The target is an anti-sigma factor antagonist from Micromonospora, possibly a single domain of it: MQLPTPGEGSGRVVLAPVGDLDIATVPGLERTLDEALGRVGLLEIVVDLSAVTFLDSTAVAALLRGAAEAVGRGATLRLIDPQPVVSRVLRITAVGRLLGLPDDHGDRPPGVADPAPWRR

The starting binder is a 119-residue nanobody: QVQLVESGGGLVQPGGSLRLSCAASGRTFGEHAMNWVRQPPGKGLEWVSGINPNGLILTYADSVEGRFTIIRDNDKKMVYLQMTSLKTEDTAVYYCARTNRVTGLLEYEGQGTQVTVSS

Computed backbone of the complex, before any changes:
């Protein structure tokens, strides 16, 4: 028995990596990004970082490379929901702002601390 | 051919949450993309969400994006659909389906699980 072919949807694909993203695991992240980038009708890759426990510079470079490749295909890549440790790395490198994360915390006047109020 | 058994449906109010489960059999479960499809009352089947074989690439129909989450556990041969912020238009029988690796068409054999969202 057959069902409808999966619809074209919004052109959005969600990547949900788990655990540490570092030199040992980046090849898997890159393969996942390549698979997503090859999908017909792609408009946006959303990388959900909520299950990511660690992010090093090798993984940051892989995400930036994936974002550049998305632009080359007429799409975008953005990040959502980093854990605090990962959020700090993305803020320090300025990659978070580049890839769609809010940065109101870093621009606040002295004495104001307000966590990002929205998550997905 | 794979056997798929859906469960977890029920009656909920708008805004509520449910988690659907799909138990699969067969040694090749981890080699196939898996999907949820649904049939609203009096309407045809519509695709809801998909997940690739290793579980790292997720897709959603526009109507459920941001509210539903698809998950798989290849060791337990399970697929789940976590539904939140349910709306009356989500009322349907939900089926778990695998993607045929050769044809790309969806295959299912389960009875589905009824989800009813009503105030």
């Amino acid at each position: 028995m057959q069902l409808p072919t999966p619809g074209e949807g919004s052109g959005r694909v969600v990547l949900a990596p788990v655990g540490d993203l570092d030199i040992a695991t980046v090849p898997g992240l890159e393969r996942t990004l390549d698979e997503a980038l090859g999908r017909v009708g792609l408009l946006e890759i959303v990388v959900d970082l909520s299950a990511v426990t660690f992010l090093d510079s090798t993984a940051v470079a892989a995400l930036l490379r994936g974002a550049a490749e998305a632009v080359g295909r007429g799409a975008t890549l953005r990040l959502i929901d980093p854990q605090p440790v990962v959020s700090r790395v993305l803020r320090i490198t300025a990659v978070g702002r580049l890839l769609g994360l809010p940065d109101d915390h870093g621009d606040r006047p002295p004495g104001v601390a307000d966590p990002a109020p929205w998550r997905r | 051919q794979v056997q798929l058994v859906e469960s977890g449906g029920g009656l909920v109010q708008p805004g509520g949450s449910l988690r659907l489960s799909c138990a699969a059999s067969g040694r090749t479960f981890g080699e196939h993309a898996m999907n949820w499809v649904r049939q609203p009352p009096g309407k045809g089947l519509e695709w809801v969400s998909g997940i690739n074989p290793n579980g790292l690439i997720l897709t959603y129909a526009d109507s459920v994006e941001g509210r539903f989450t698809i998950i798989r556990d290849n060791d337990k041969k399970m697929v789940y659909l976590q539904m939140t912020s349910l709306k009356t238009e989500d009322t349907a029988v939900y089926y778990c389906a695998r993607t045929n690796r050769v044809t790309g068409l969806l295959e299912y054999e389960g009875q589905g699980t009824q989800v009813t969202v009503s105030s």

Every structure and binding outcome here is a computational prediction, and none comes from an assay. Residues are numbered sequentially along each chain, without an antibody numbering scheme, and all mutations are in the binder.

The site spans the target's N-terminal loop from M1 to S10, the strand from R12 to L15 with A16 just beyond it, and a helix face carrying T32, E35 and A36, followed by R39. At the start, binder L56 and L58 make backbone hydrogen bonds with target A16 and V14, while binder I57 rests against both strand and helix. Binder N52 hydrogen-bonds to target E35, and binder E65 forms a salt bridge with target R12. The binder's L45, W47, D62, L105 and L106 meet the N-terminal loop. Each round mutates the current lead, the best design so far, and is judged against it.

Is A33G+N54D+I57V an upgrade over the starting design? No, it is a large downgrade in predicted binding. Binder A33 and N54 have no lasting contact with the target, whereas I57 lies against target L15, T32, E35 and A36. The variant cannot be placed reliably, so its contacts are unknown. Valine is a carbon shorter than isoleucine and may underfill that space, though any of the three mutations could contribute.

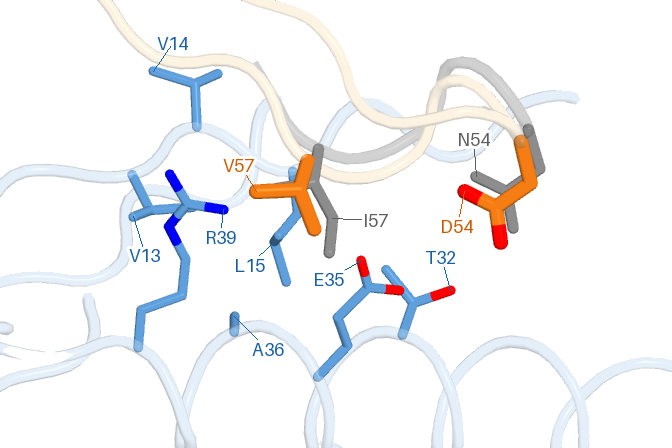
I57V and N54D are overlaid on the starting pose near target L15, T32, E35 and A36, with old side chains gray, new ones orange and target residues blue. Only one of the repeated predictions is pictured each time, with dashes for its possible hydrogen bonds; the description keeps to bonds found in a majority of the models.

Does T59Q sacrifice binding strength? No, predicted strength improves. Threonine at binder position 59 only grazes target R12, V13 and R39, but glutamine rests on V13 and hydrogen-bonds to R39. Its longer side chain probably carries a polar group across a gap that threonine cannot span. Nearby, target S10 loses its packing with binder D62 but gains contact with binder W47 and a hydrogen bond with the backbone of binder Y60. The T59Q variant becomes the current lead.

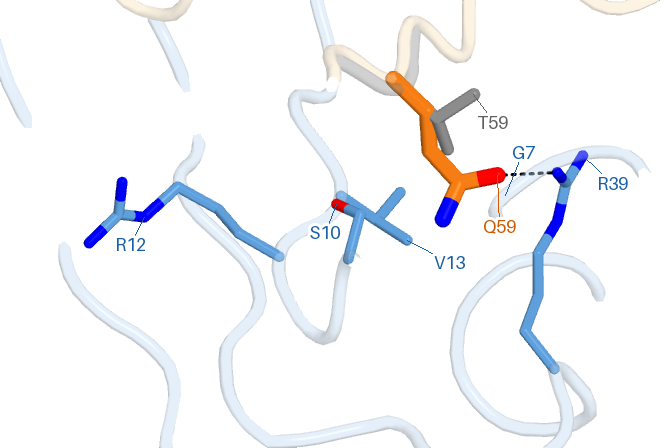
T59Q is shown with target S10, R12, V13 and R39.

Is the L58P variant a weaker or stronger partner for the target? Far weaker, the prediction says. Binder L58 both leans on target V14 and pairs with its backbone, and with proline no dependable binding arrangement emerges. Proline lacks a backbone NH and restricts the shape of the chain, so it plausibly disrupts this strand-like pairing.

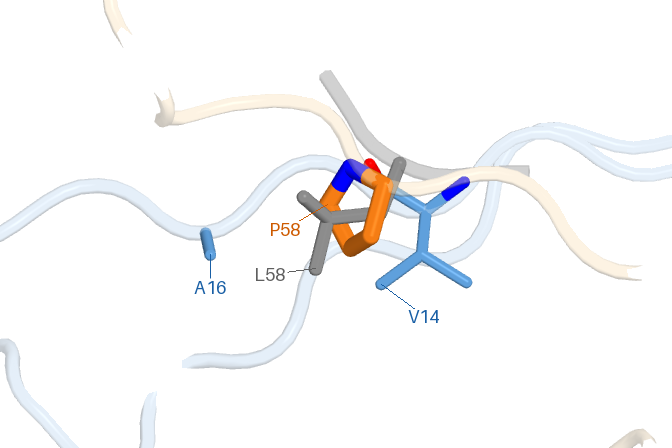
L58P is overlaid on the lead's pose beside target V14 and A16.

Is there any binding penalty from L106A? Yes, a penalty is predicted. Binder L106 covers target P4 and P6, and alanine trades that packing for a backbone hydrogen bond with target L3. Binder Y108 picks up target M1, but binder V37, L45 and W47 each lose a contact along the same loop. The new bond apparently does not repay the lost nonpolar contact, and the lead keeps its leucine.

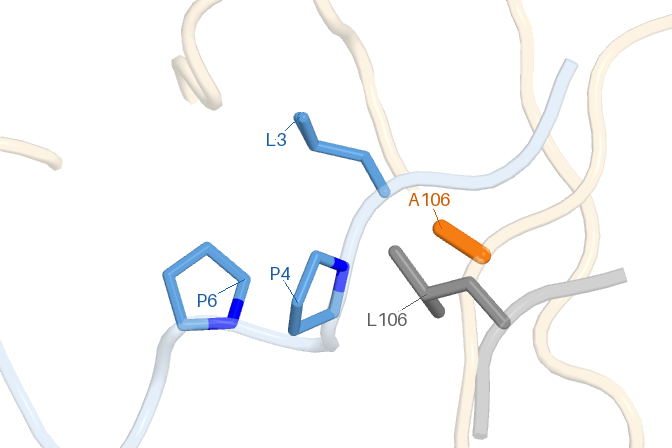
L106A is shown with target L3, P4 and P6.

How would you characterise the effect of L56D+I57L+V102E on binding? It is very unfavourable: predicted binding suffers badly. In the lead, binder L56 pairs with the backbone of target A16, binder I57 touches target L15, T32 and E35, and binder V102 has no regular partner. The variant has no trustworthy placement. Adding two negative charges could matter, but the contacts do not identify a cause.

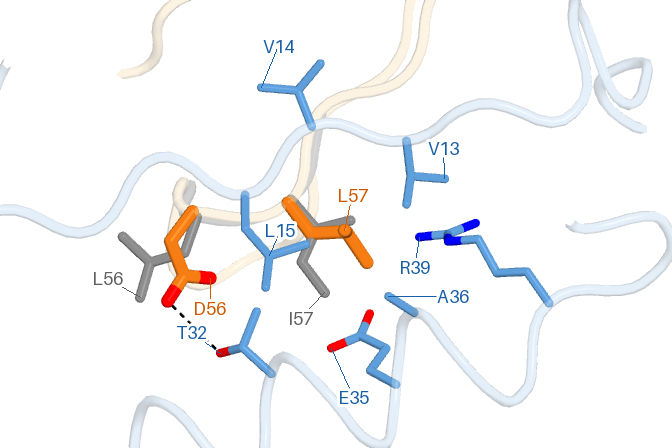
I57L and L56D are shown with target V13, L15, T32 and E35.

Would the nanobody bind better or worse after N54D+L105K+L106A? Better, according to the prediction. Binder L105 has no stable contact in the current lead, whereas lysine lies against target L3 and hydrogen-bonds to T5, a pairing suited to its long stem and polar tip. Binder A106 keeps the leucine's contact with target P6 and replaces packing on P4 with a backbone hydrogen bond. Binder N35 also reaches target P6, while binder position 54 stays unengaged.

L106A is harmful alone, so the gain seems to depend on its companions, with K105 the likelier helper judging by the contacts. All three mutations pass into the current lead.

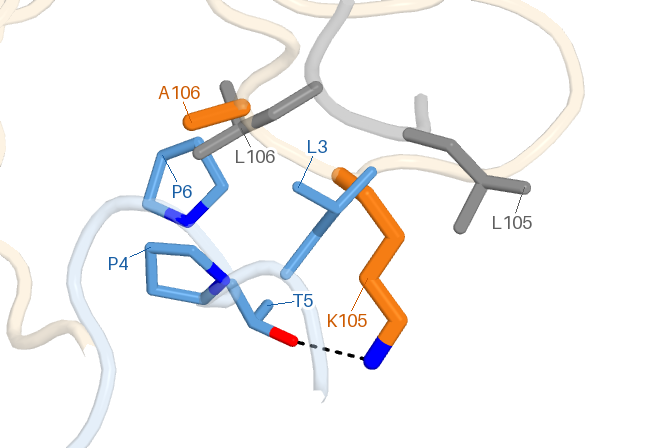
L106A and L105K are shown with target L3, P4, T5 and P6.

Is I57L+T99Y+A106K+Y108D an upgrade over the current lead? No, it is a predicted downgrade. Binder L57 adds target V13 and A36 to the isoleucine's contacts, and binder Y99 adds target L3 and a hydrogen bond to the P4 backbone. However, binder K106 touches target L3 in place of the alanine's hold on P4 and P6, and binder positions 105 and 108 both let go of target L3. The losses along the loop may outweigh the gains, although no single mutation can be blamed.

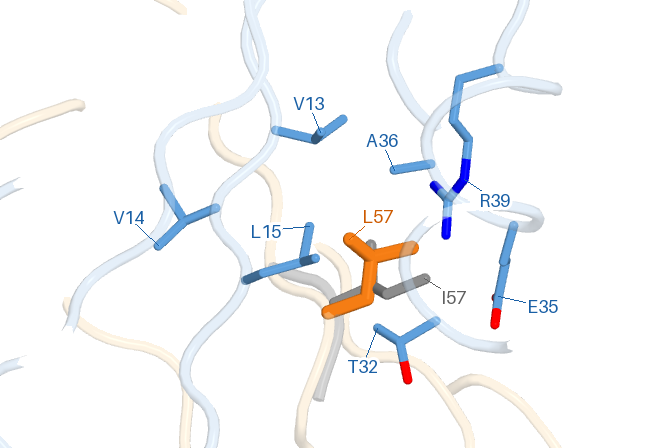
I57L is shown with target V13, L15, T32, E35 and A36.

Does N35S+N52D+L58T+G104P sacrifice binding strength? Yes, a great deal of predicted strength is lost. In the lead, binder N35 touches target P6, binder N52 bonds to target E35, binder L58 pairs with target V14, and binder G104 just skims the loop. The variant finds no convincing fit. Aspartate could repel target E35, and threonine offers target V14 less nonpolar surface, but this round cannot separate the possibilities.

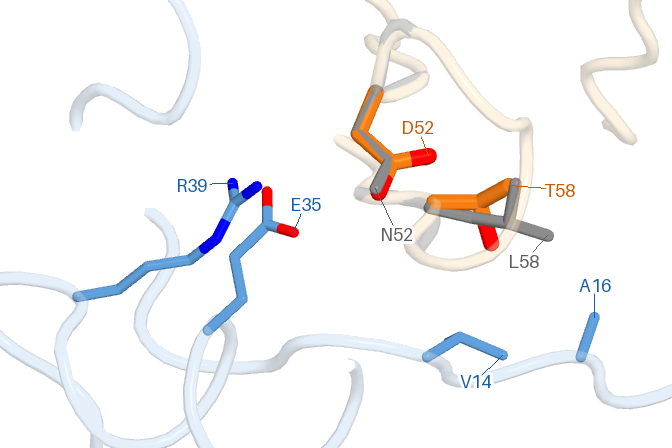
L58T and N52D are overlaid on the lead's pose near target V14, A16, E35 and R39.

Is the G30S+L56D+I57L+G104R variant a weaker or stronger partner? Stronger, it appears from the modelling. Binder D56 keeps the backbone bond with target A16 and now also touches and hydrogen-bonds to target T32, whose hydroxyl is a natural partner for a carboxylate. Binder L57 retains target L15, T32 and E35 and extends to V13 and A36, perhaps because leucine branches farther from the backbone than isoleucine. Binder Q59 gains a bond to the backbone of target S10. Binder position 30 remains unengaged, and R104, like the glycine, only brushes target T5 and P6.

All four mutations enter the current lead. L56D+I57L fares badly in the earlier round with V102E, which casts suspicion on that glutamate, though the two variants differ elsewhere too.

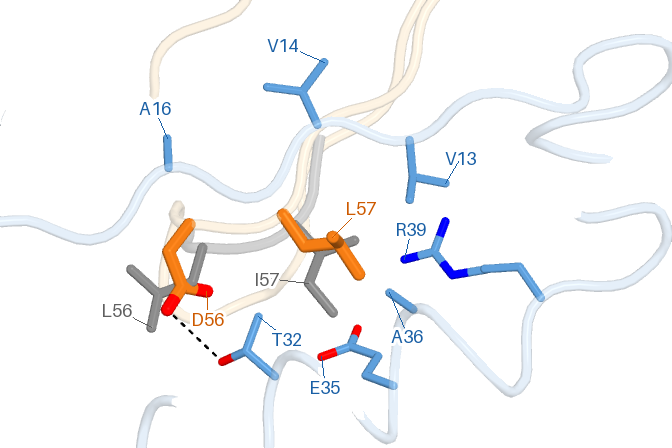
I57L and L56D are shown with target V13, A16, T32, E35 and A36.

Does L58Y carry any binding penalty? Yes, a heavy one is predicted. The leucine's packing and backbone bond with target V14 give way to a complex with no well-defined arrangement. Unlike proline, tyrosine still has a backbone NH, so the likelier difficulty is fitting its large ring beside the target strand.

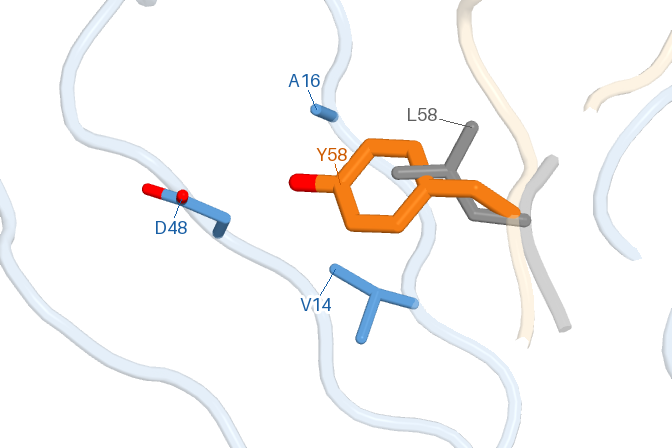
L58Y is shown with target V14, A16 and D48.

What effect does L58I have on binding? A strongly unfavourable one, in the prediction. Isoleucine matches leucine in size and is similarly hydrophobic, yet the pairing with target V14 can no longer be modelled with confidence. Its branch sits next to the backbone, as threonine's does. Together with the other substitutions at binder position 58, this suggests that leucine's particular shape matters.

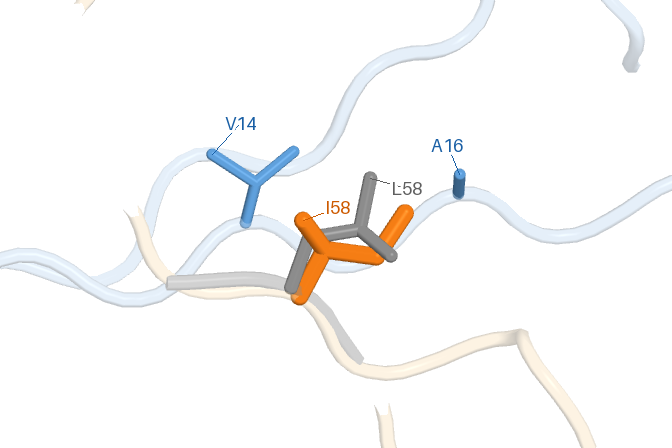
L58I is shown with target V14 and A16.

Would binding be better or worse after L57V? It is expected to be much worse. Binder L57 spans target V13 and L15 on the strand and T32, E35 and A36 on the helix, while the valine variant settles into no clear position. This time valine is tested alone, which supports the idea that it is too short to bridge the two surfaces.

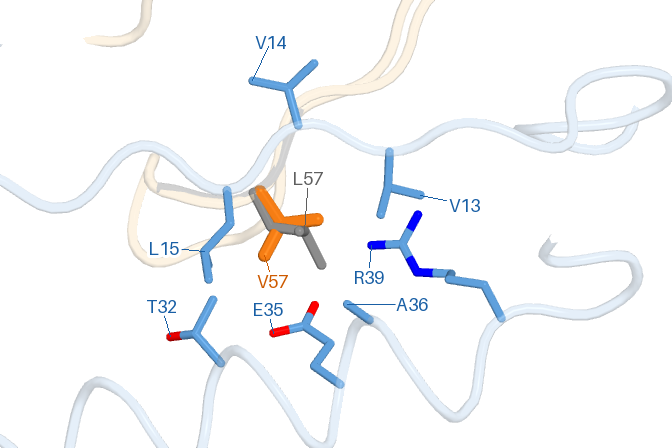
L57V is overlaid on the lead's pose among target V13, L15, T32, E35 and A36.

Is N52P+Q59N+K105W an upgrade for binding? No, it is computed to be a steep downgrade. All three original binder residues make hydrogen bonds: N52 to target E35, Q59 to target S10 and R39, and K105 to target T5. Proline cannot donate such a bond, asparagine has less reach than glutamine, and tryptophan replaces a flexible amine with a bulky ring. Any of these could hurt, and the modelled complex is too uncertain to say which does.

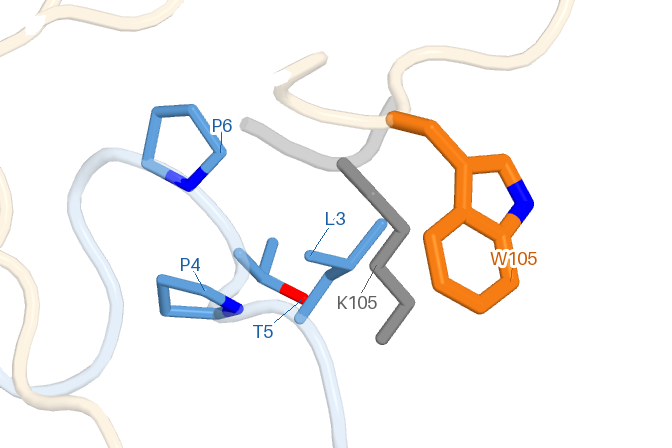
K105W is overlaid on the lead's pose beside target L3, P4, T5 and P6.

Does N52R sacrifice binding strength? Yes, predicted strength falls sharply. Binder N52 nestles against target E35 and hydrogen-bonds to it, so you might expect arginine to make a salt bridge there. Instead, the variant cannot be positioned reliably. Arginine may be too long for the space, or its charge may sit poorly near target R39.

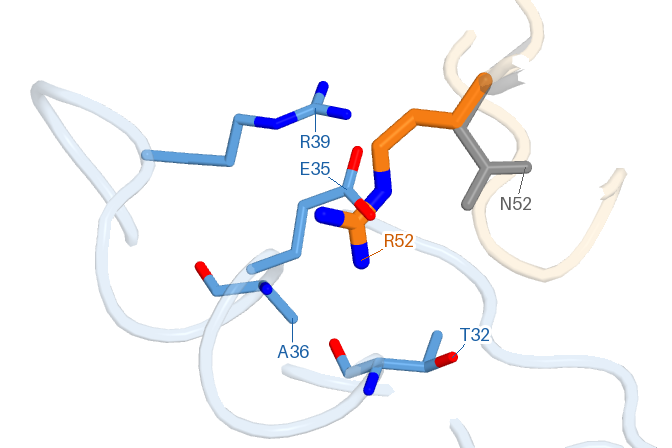
N52R is overlaid on the lead's pose near target T32, E35, A36 and R39.

Does N52S+D56L+L57I make a weaker or stronger partner? A weaker one, by prediction. Binder S52 lacks the asparagine's contact with target E35. Restoring the starting residues at binder positions 56 and 57 preserves the backbone bond with target A16, but gives up the aspartate's bond to target T32 and the leucine's reach to target V13 and A36. A looser hold on the helix is a reasonable explanation for the combined loss, despite a new contact between binder T99 and target P6.

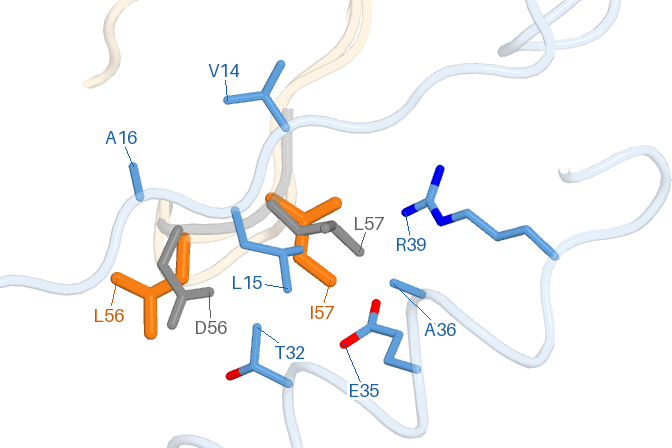
L57I and D56L are shown with target L15, A16, T32, E35 and A36.

Is there any penalty from D56I+Q59T+A106L? Yes, modelled binding declines. Binder I56 lies against target L15, A16, P17 and T32, and binder L106 covers target L3, P4 and P6, but these replacements forfeit hydrogen bonds to target T32 and P4 respectively. Binder T59 touches target V13 without the glutamine's bonds to target S10 and R39, and binder K105 loses target L3 and T5. The added nonpolar contact seems a poor exchange for these polar links.

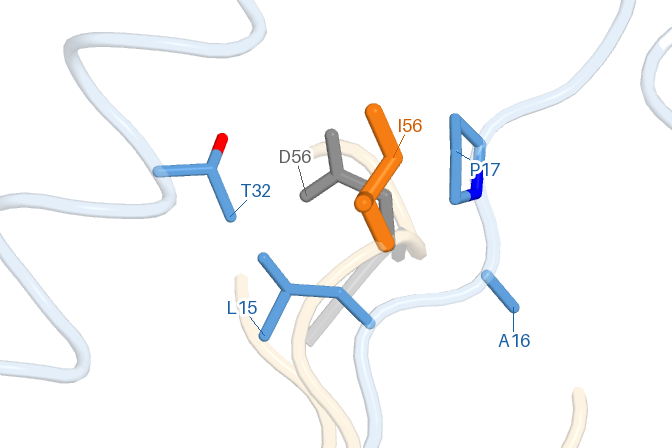
D56I is shown with target L15, A16, P17 and T32.

How would you describe the effect of N35F+L57Y+E107F? It is unfavourable, with a large drop in predicted binding. In the lead, binder N35 meets target P6, binder L57 fits between the target's strand and helix, and binder E107 hardly reaches target L3. With three aromatic replacements, no credible complex emerges. Crowding at binder position 35 or 57 is plausible, but neither mutation is tested alone.

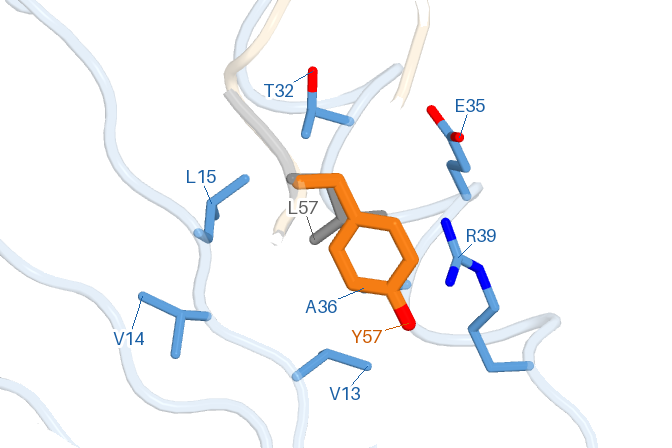
L57Y is overlaid on the lead's pose among target V13, L15, T32, E35 and A36.

Would the nanobody bind better or worse after L57Y+Q59T+K105F+A106V? Far worse, the computation suggests. The mutations replace binder residues that hold the target's strand and helix (L57 and Q59) and the loop from target L3 to P6 (binder K105 and A106). The variant's placement is too doubtful to reveal new contacts. Tyrosine may again be too bulky, and phenylalanine has no polar tip to offer target T5, but their shares of the loss are unknown.

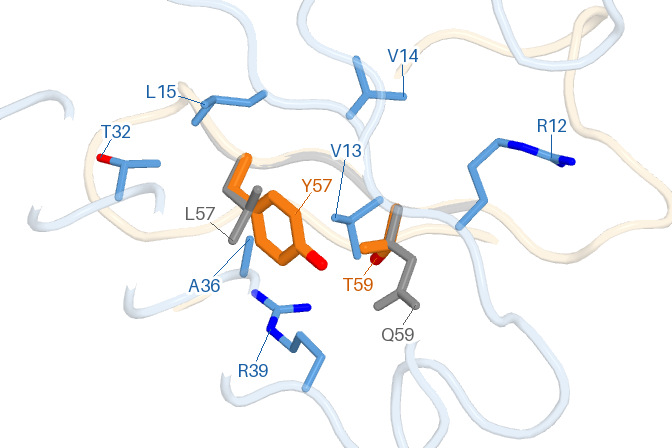
L57Y and Q59T are overlaid on the lead's pose near target V13, L15, T32, A36 and R39.

Is L57V+Q59T+K105E an upgrade over the current lead? No, it is a major predicted downgrade. The lead's contacts with the target's strand, helix and T5 give way to an unresolved arrangement. L57V is already very damaging alone and could be enough to explain this. Q59T also undoes an earlier gain, and K105E reverses the charge beside the target loop.

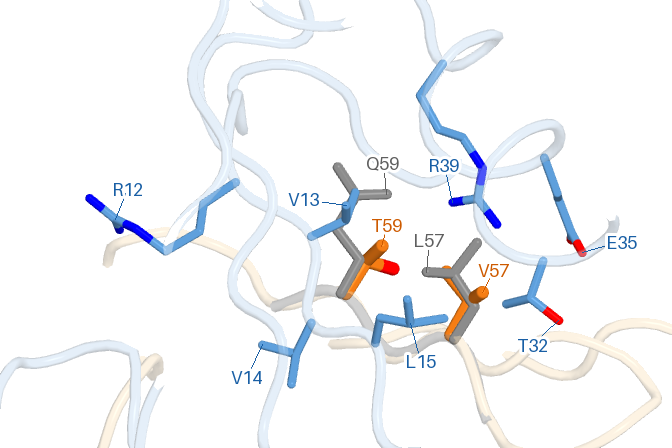
L57V and Q59T are overlaid on the lead's pose near target V13, L15, T32, E35 and R39.

The best design overall is the lead from the ninth round, G30S+N54D+L56D+I57L+T59Q+G104R+L105K+L106A. Its interface is modelled with confidence, and it is predicted to bind far better than the starting nanobody.

Its sequence is: QVQLVESGGGLVQPGGSLRLSCAASGRTFSEHAMNWVRQPPGKGLEWVSGINPDGDLLQYADSVEGRFTIIRDNDKKMVYLQMTSLKTEDTAVYYCARTNRVTRKAEYEGQGTQVTVSS

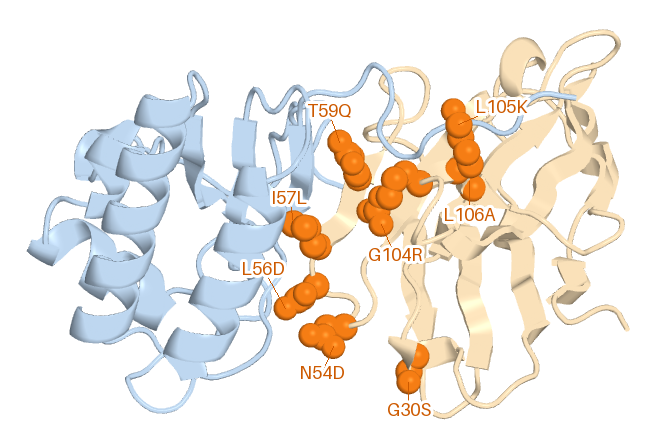
The whole final complex is shown with the target pale blue, the binder pale orange and the side chains that differ from the start as orange spheres.

For this target, the predictions favour a binder whose backbone at positions 56 and 58 pairs with target A16 and V14, with leucine at both 57 and 58. Around that core they favour polar side chains of suitable reach: binder N52 for target E35, binder Q59 for target R39 and S10, and binder D56 for target T32. Single mutations support N52, L58 and Q59, whereas the advantage of D56, and of leucine over isoleucine at 57, is seen only in combinations.

Along the target's N-terminal loop, the predictions favour binder K105 together with a small A106, making hydrogen bonds to target T5 and P4. Binder V37, L45, W47 and Y108 supply nonpolar contact there, and binder E65 pairs with target R12, though none of these five is tested alone.

The predictions argue against valine at binder position 57, arginine at 52, proline, tyrosine or even isoleucine at 58, and L106A by itself. Tyrosine at 57 and trading hydrogen bonds for hydrophobic bulk also look unpromising, on the less direct evidence of combined mutations.